# A nanobody against a DUF2383 domain-containing protein

The surface this nanobody covered was mostly helical. It belonged to a DUF2383 domain-containing protein, and it mixed acidic, basic and hydrophobic side chains. All the structures and binding effects described here came from computation, and none was measured.

The target, possibly one domain of a larger protein: MSQDEKVAKELVETLRDGERGFTSAAEKLRDSDHPEWATLLQRLAQQRKDFSREIIDLGHEYGDDVDESGSVAASLHRGWMSLKDALTGDDADKVLEAALTGEDHAVSEYEKALEADLSAGFHEVVSRQHAAVVAARGEVKALQAAG

The starting nanobody: EVQLVESGGGLVQAGDSLRLSCTASGRTSDIVNVAWFRQAPGKEREFVSVINLYFGYTDYADSVRGRFSISADSAKNTVYLQMNSLKPEDTAVYYCAVKTEGRKGRLYSPESYDHWGQGTQVTVSS

Numbering runs sequentially along each chain, with no antibody scheme applied.

At the start, the binder's CDR2 loop lay across the target, with F55 among target residues R20, G21, S24, H77, W80, L83 and K84. From CDR1 and CDR3, the binder's N33 and K99 met at target E27, while its residues 106 to 108 reached target D31.

At each step we compared a variant with the working design, meaning the best sequence up to that point.

## 1. Y54F

Relative to the working design, Y54F was predicted to disfavor complex formation. In CDR2, the binder's Y54 had packed against target R20 and T23, and its backbone had hydrogen-bonded to target H77. The swap removed only a hydroxyl, yet the variant could not be placed reliably on the target. Those contacts did not explain the loss, and the tyrosine stayed.

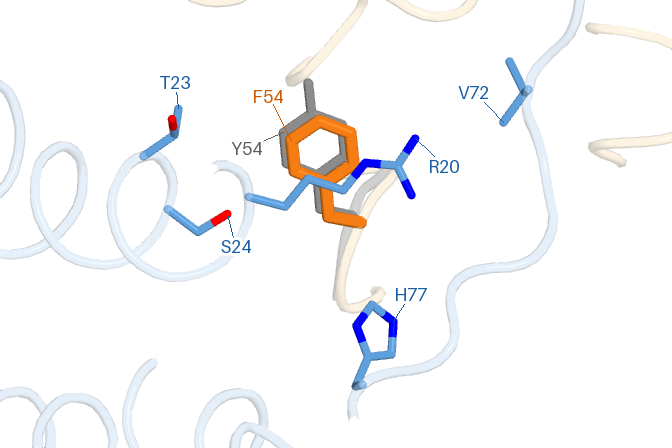
Y54F beside target R20, T23 and H77, with the old side chain gray, the new one orange and the target's residues blue. Only one of the repeated predictions is pictured each time, with dashes for its possible hydrogen bonds; the text follows the consensus of the predictions, so the two can differ.

## 2. L53V

Of the working design and the L53V variant, the better predicted binder was the working design. Next door in CDR2, L53 had only grazed target V72, but with valine the binding geometry became uncertain. A shorter, β-branched side chain may have supported the loop differently. We kept the leucine.

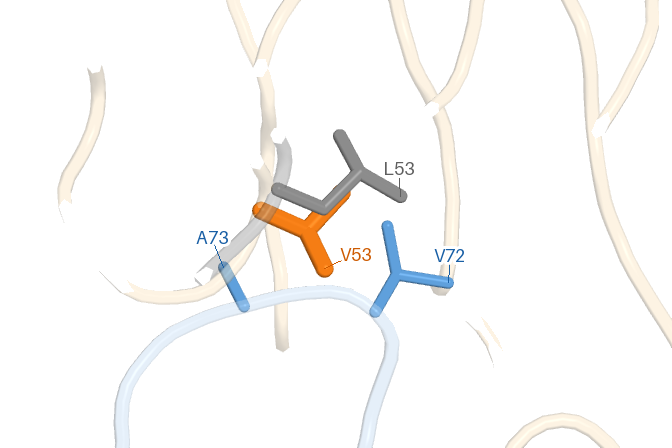
L53V with target V72 and A73.

## 3. Y54G

Under Y54G, modelled binding was impaired. Glycine took away the whole ring that had rested on target R20 and T23, and no trustworthy complex emerged. Lost packing and a more flexible CDR2 backbone were both plausible causes. The swap was dropped.

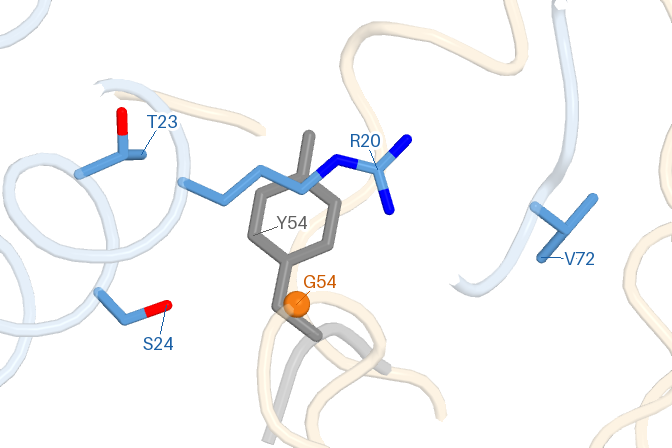
Y54G near target R20, T23, S24 and V72.

## 4. G105K

We estimated that G105K diminished binding. The binder's G105, in CDR3, had made only glancing contact with target R30, and the lysine variant found no well-defined position. A long, positively charged side chain may have been a poor neighbor for that arginine. Glycine remained.

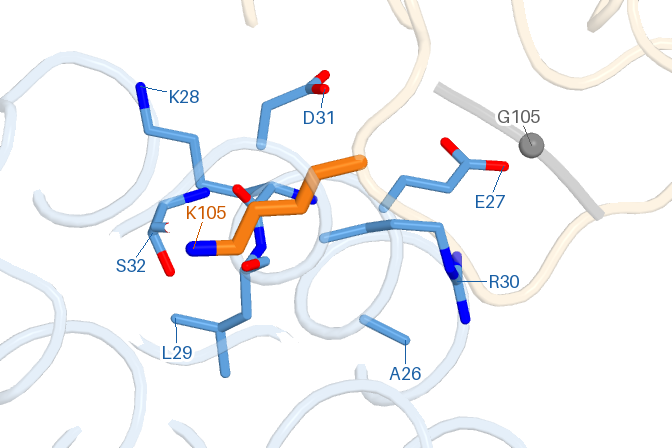
G105K overlaid on the working design's pose, near target E27, R30 and D31.

## 5. N52G

The N52G variant was expected to bind less tightly than the working design. From CDR2, N52 had hydrogen-bonded to target S24. Glycine had no side chain to make that bond, and the modelled complex became unreliable. The bond, or the asparagine's support of the loop, probably mattered, and N52 stayed.

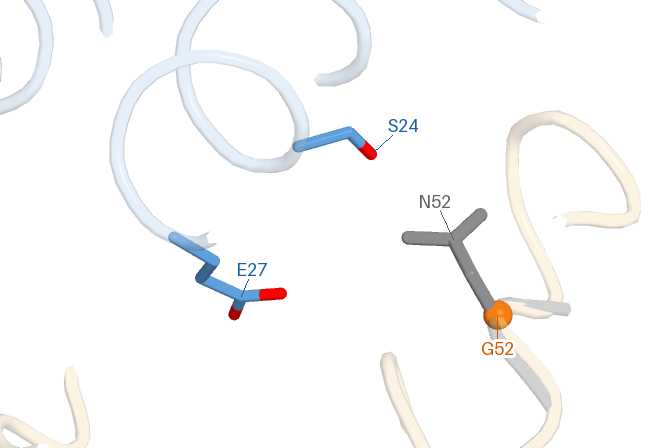
N52G laid onto the working design's pose, with target S24 and E27.

## 6. Y57W

With Y57W applied, predicted binding went down. This CDR2 tyrosine had packed against target L87 and T88 and hydrogen-bonded to target K28. Tryptophan was bulkier and lacked the hydroxyl, and either difference could have been why the variant had no dependable placement. We still held the starting sequence.

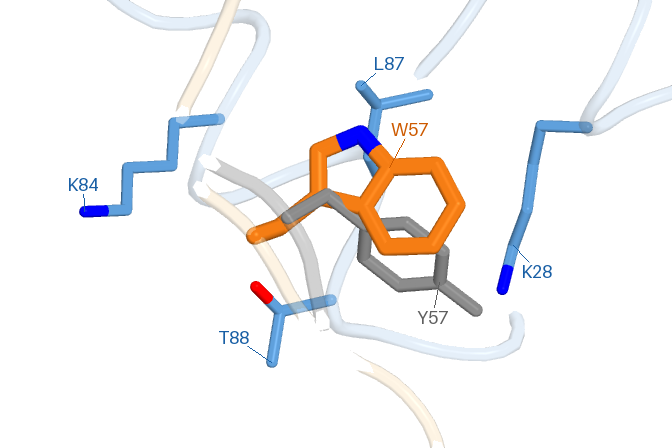
Y57W superposed on the working design's pose, near target K28, L87 and T88.

## 7. Y54F and E101L

Together, Y54F and E101L were predicted to favor complex formation. In CDR3, the binder's E101 had formed a salt bridge with target K49, but it had also sat close to the like charge of target E19. Leucine gave up both and packed against target E19, R20 and T23. Charged side chains have methylene stems, and a hydrophobic residue can lie along them.

The binder's F54 kept the R20 packing and the backbone bond to H77 but let go of T23, and its S29 gained contact with target G70. Since Y54F alone had fared worse, the gain pointed to the leucine, although we never saw it without F54. Both swaps entered the working design.

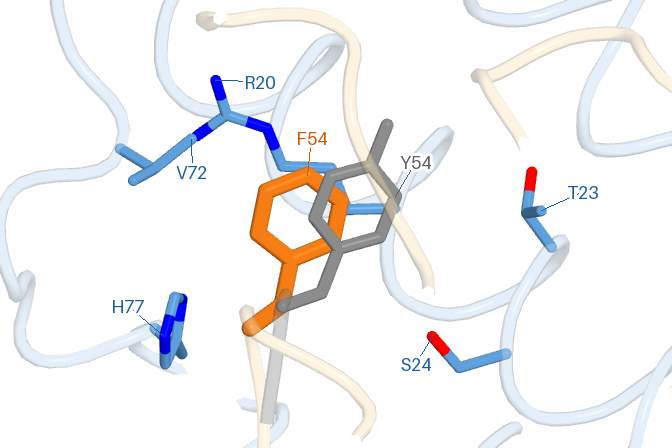
Y54F, one swap of the pair, with target R20, T23 and H77.

## 8. Y57L and Y108S

Between the working design and the variant carrying Y57L and Y108S, the working design was by far the better predicted binder. The binder's Y57, now without its bond to K28, had rested on target L87 and T88, and Y108 in CDR3 had rested on target D31. With both rings gone, no credible complex was found. Lost packing was a likely cause, but we could not divide the blame, and neither swap was kept.

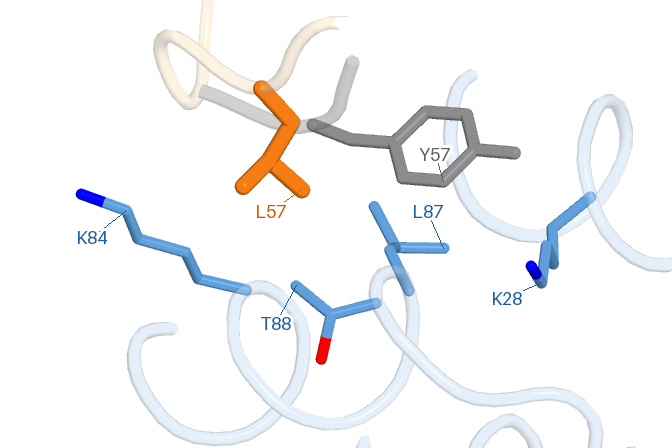
Y57L beside target K28, K84, L87 and T88.

## 9. F54N and L101D

Under F54N and L101D, computed binding was severely impaired, and the binder's placement was uncertain. Both old side chains had packed against target R20, and both replacements were short and polar. Aspartate also returned a negative charge to the position beside target E19. Either swap could have done the damage, and both were discarded.

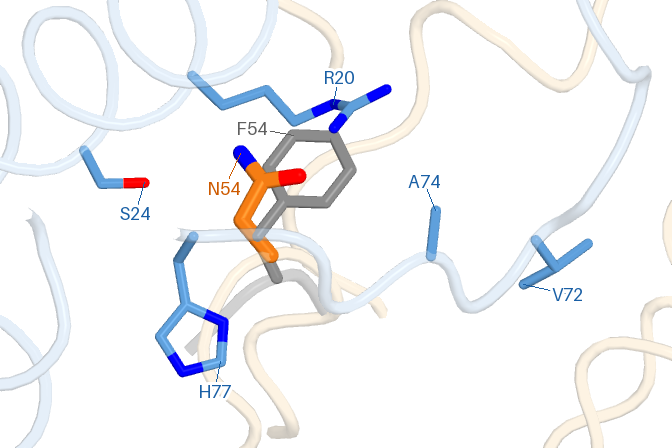
F54N with target R20, S24, V72 and H77.

## 10. N33T

We estimated that N33T left binding about the same. In CDR1, threonine made a hydrogen bond to target E27 just as asparagine had, although the binder's F55 lost its packing on target R20. Either small hydrogen-bond donor seemed adequate here. With nothing gained, N33 stayed.

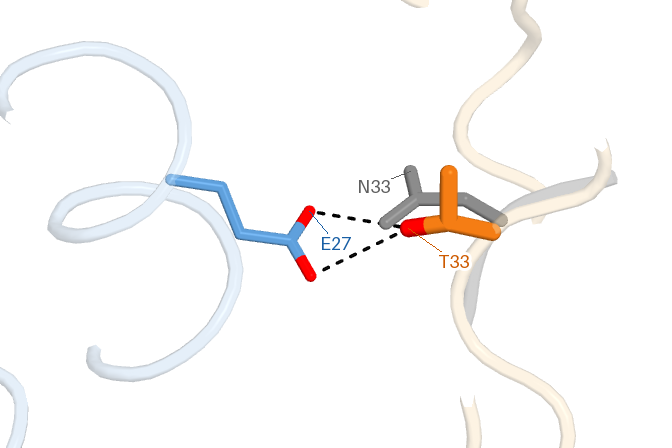
N33T next to target E27.

## 11. S29E

The S29E variant was expected to bind about as tightly as the working design. The binder's S29, in CDR1, had packed on target G70 and hydrogen-bonded to its backbone. Glutamate gave that up and merely brushed target R16 and R20, forming no salt bridge. The position appeared tolerant, and we retained the serine.

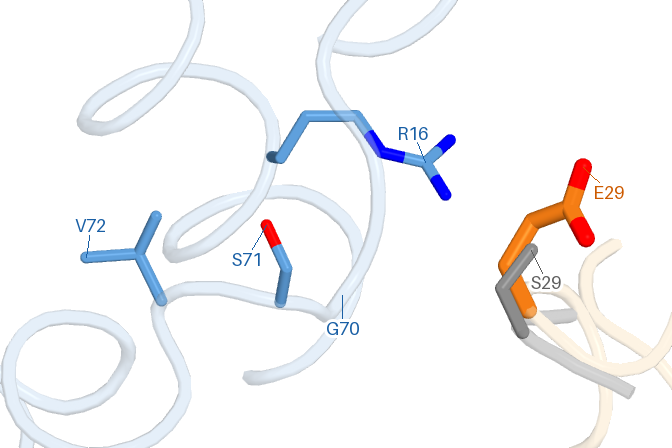
S29E near target R16, G70, S71 and V72.

## 12. N33V and F54K

With N33V and F54K applied, predicted binding fell sharply, and no convincing arrangement remained. Valine resembled threonine in shape but had no hydroxyl to bond with target E27. Lysine put a positive charge where the ring had packed against target R20. Both were plausible liabilities that this step could not separate, and neither was carried forward.

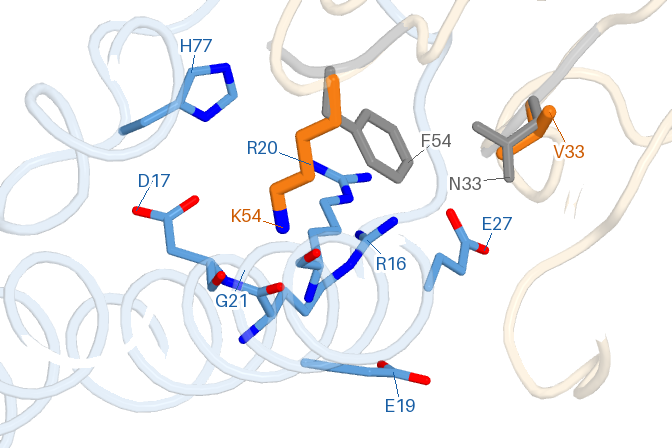
F54K and N33V overlaid on the working design's pose, with target R20, E27 and H77.

## 13. L107I

Relative to the working design, L107I was predicted to favor complex formation. By now this CDR3 leucine lay against target E27, and isoleucine did the same, while the binder's F55 lost contact with target R20. The contacts offered no clear reason for the gain, though branching nearer the backbone might have steadied the loop. I107 joined the working design.

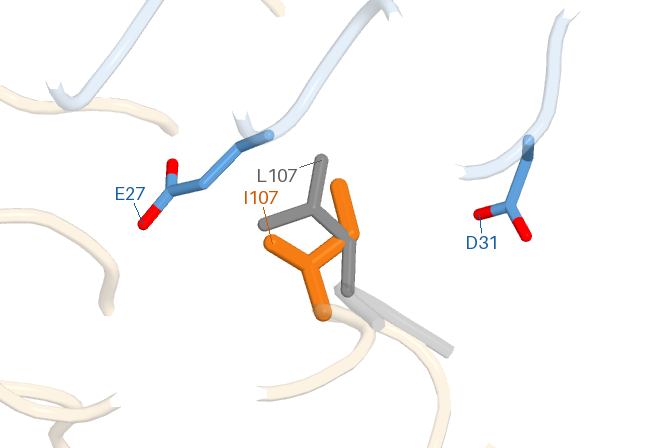
L107I with target E27 and D31.

## 14. F54E

Of the working design and the F54E variant, the former was much the better predicted binder. The binder's F54 had been packing against target R20 and V72, with its backbone bonded to target H77. Glutamate could in principle have paired with the arginine, but no reliable complex formed. The site seemed to reward a flat ring more than an opposite charge, and F54 remained.

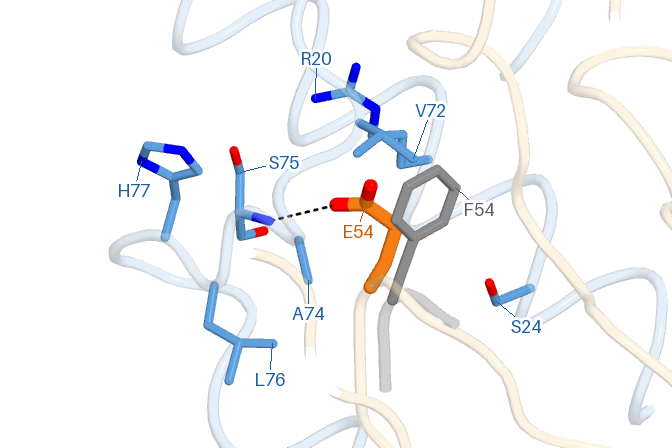
F54E among target R20, V72, A74 and H77.

## 15. Y57L and L101D

Under Y57L and L101D, modelled binding was greatly impaired. The binder shifted on the target. Its L57 touched target K84 and L87, where the tyrosine had covered L87 and T88, and D101 held no lasting contact in place of the leucine's packing on target E19, R20 and T23.

The shift reached CDR1. The binder's D30 lost a salt bridge to target R16 and approached target E19, while its R27 approached target R53, so like charges met at both spots. Binder S29 gained a backbone hydrogen bond to target R20, and binder F55 left target G21. Neither swap had been tried alone, so the cause stayed open, and both were dropped.

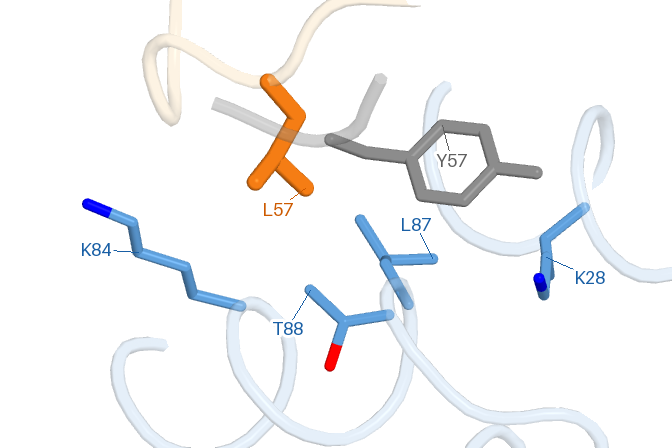
Y57L, one of the paired swaps, near target K84, L87 and T88.

## 16. G105T

We estimated that G105T boosted binding. Where glycine had scarcely reached target R30, threonine packed against target A26, E27, R30 and Q42 and hydrogen-bonded to R30. The backbone of binder G102 also gained a hydrogen bond to target Q42, although binder R106 came near the like charge of R30.

Recall that lysine had fared worse here, in an earlier background. A compact, neutral side chain apparently filled the space and gave the arginine a partner, as a long cation could not. T105 was carried forward.

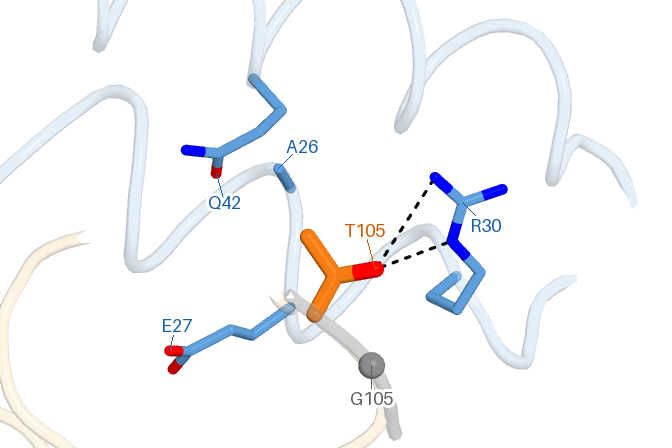
G105T with target A26, E27, R30 and Q42.

## 17. T100R

The T100R variant was expected to bind more tightly than the working design. Neither threonine nor arginine at this CDR3 position made a persistent contact with the target. Elsewhere, the binder's D30 lost its salt bridge to target R16, and its V32 lost packing on target T23. The contacts therefore did not explain the gain, which may have involved loop shape or overall charge. R100 entered the working design.

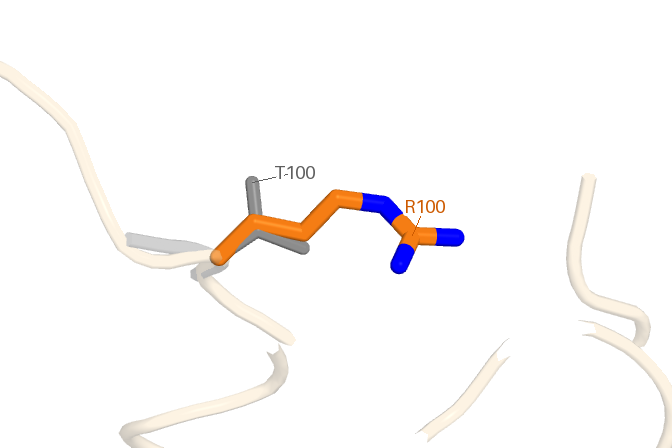
T100R, with no target residue close enough to be drawn.

## 18. F54W

With F54W applied, predicted binding dropped steeply. Tryptophan still packed against target R20 and kept the backbone hydrogen bond to target H77, so the contacts alone did not account for the drop. Its larger ring system may have fitted the space poorly. We kept the phenylalanine.

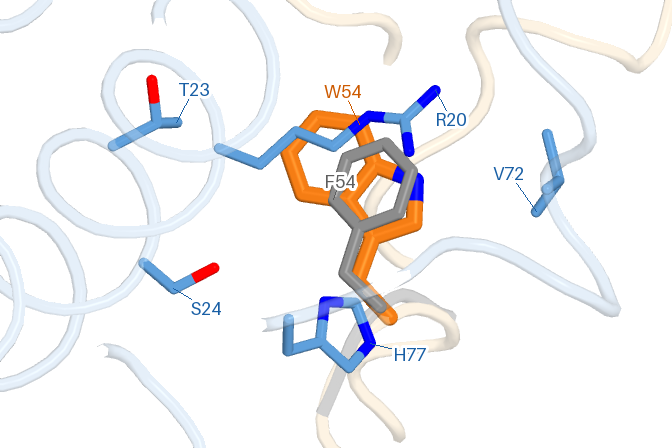
F54W beside target R20, T23, V72 and H77.

## The resulting design

The best design overall came from step 17 and carried Y54F, T100R, E101L, G105T and L107I. It was predicted to bind far better than the starting nanobody, and its interface was modelled with confidence.

Its sequence: EVQLVESGGGLVQAGDSLRLSCTASGRTSDIVNVAWFRQAPGKEREFVSVINLFFGYTDYADSVRGRFSISADSAKNTVYLQMNSLKPEDTAVYYCAVKRLGRKTRIYSPESYDHWGQGTQVTVSS

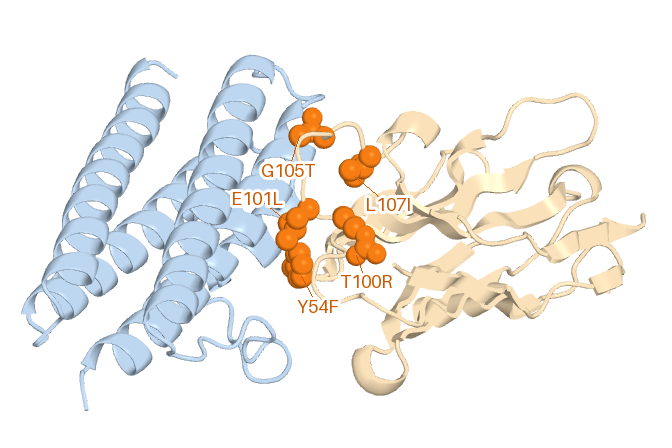
The whole final complex, with the target pale blue, the binder pale orange and the side chains that differ from the start as orange spheres.

## What this target wanted from a binder

In CDR2, the predictions favored a six-membered aromatic ring at binder position 54, lying against target R20 with its backbone bonded to H77. They favored keeping N52 for its bond to target S24, L53 beside it, and Y57 against target L87. The binder's F55 made the broadest contact, from target R20 and S24 across to W80, L83 and L87, though it was never varied.

Around target E27, the favored design had a small hydrogen-bond donor at binder position 33, with asparagine and threonine about equal, and isoleucine packing from position 107. Binder K99, also never varied, supplied a salt bridge.

Elsewhere in CDR3, the predictions favored hydrophobic leucine at 101, along target E19, R20 and T23, and compact, polar threonine at 105, against target R30 and Q42. Arginine at 100 was preferred for reasons the contacts did not reveal.

The predictions argued against glycine at binder positions 52 and 54, valine at 53, glutamate at 54, tryptophan at 54 or 57, and lysine at 105. Valine at 33, asparagine or lysine at 54, leucine at 57, aspartate at 101 and serine at 108 appeared only in unfavorable pairs, so the case against each was less direct. Overall, charged as this surface was, the predictions mostly favored neutral side chains of the right size lying against its charged residues.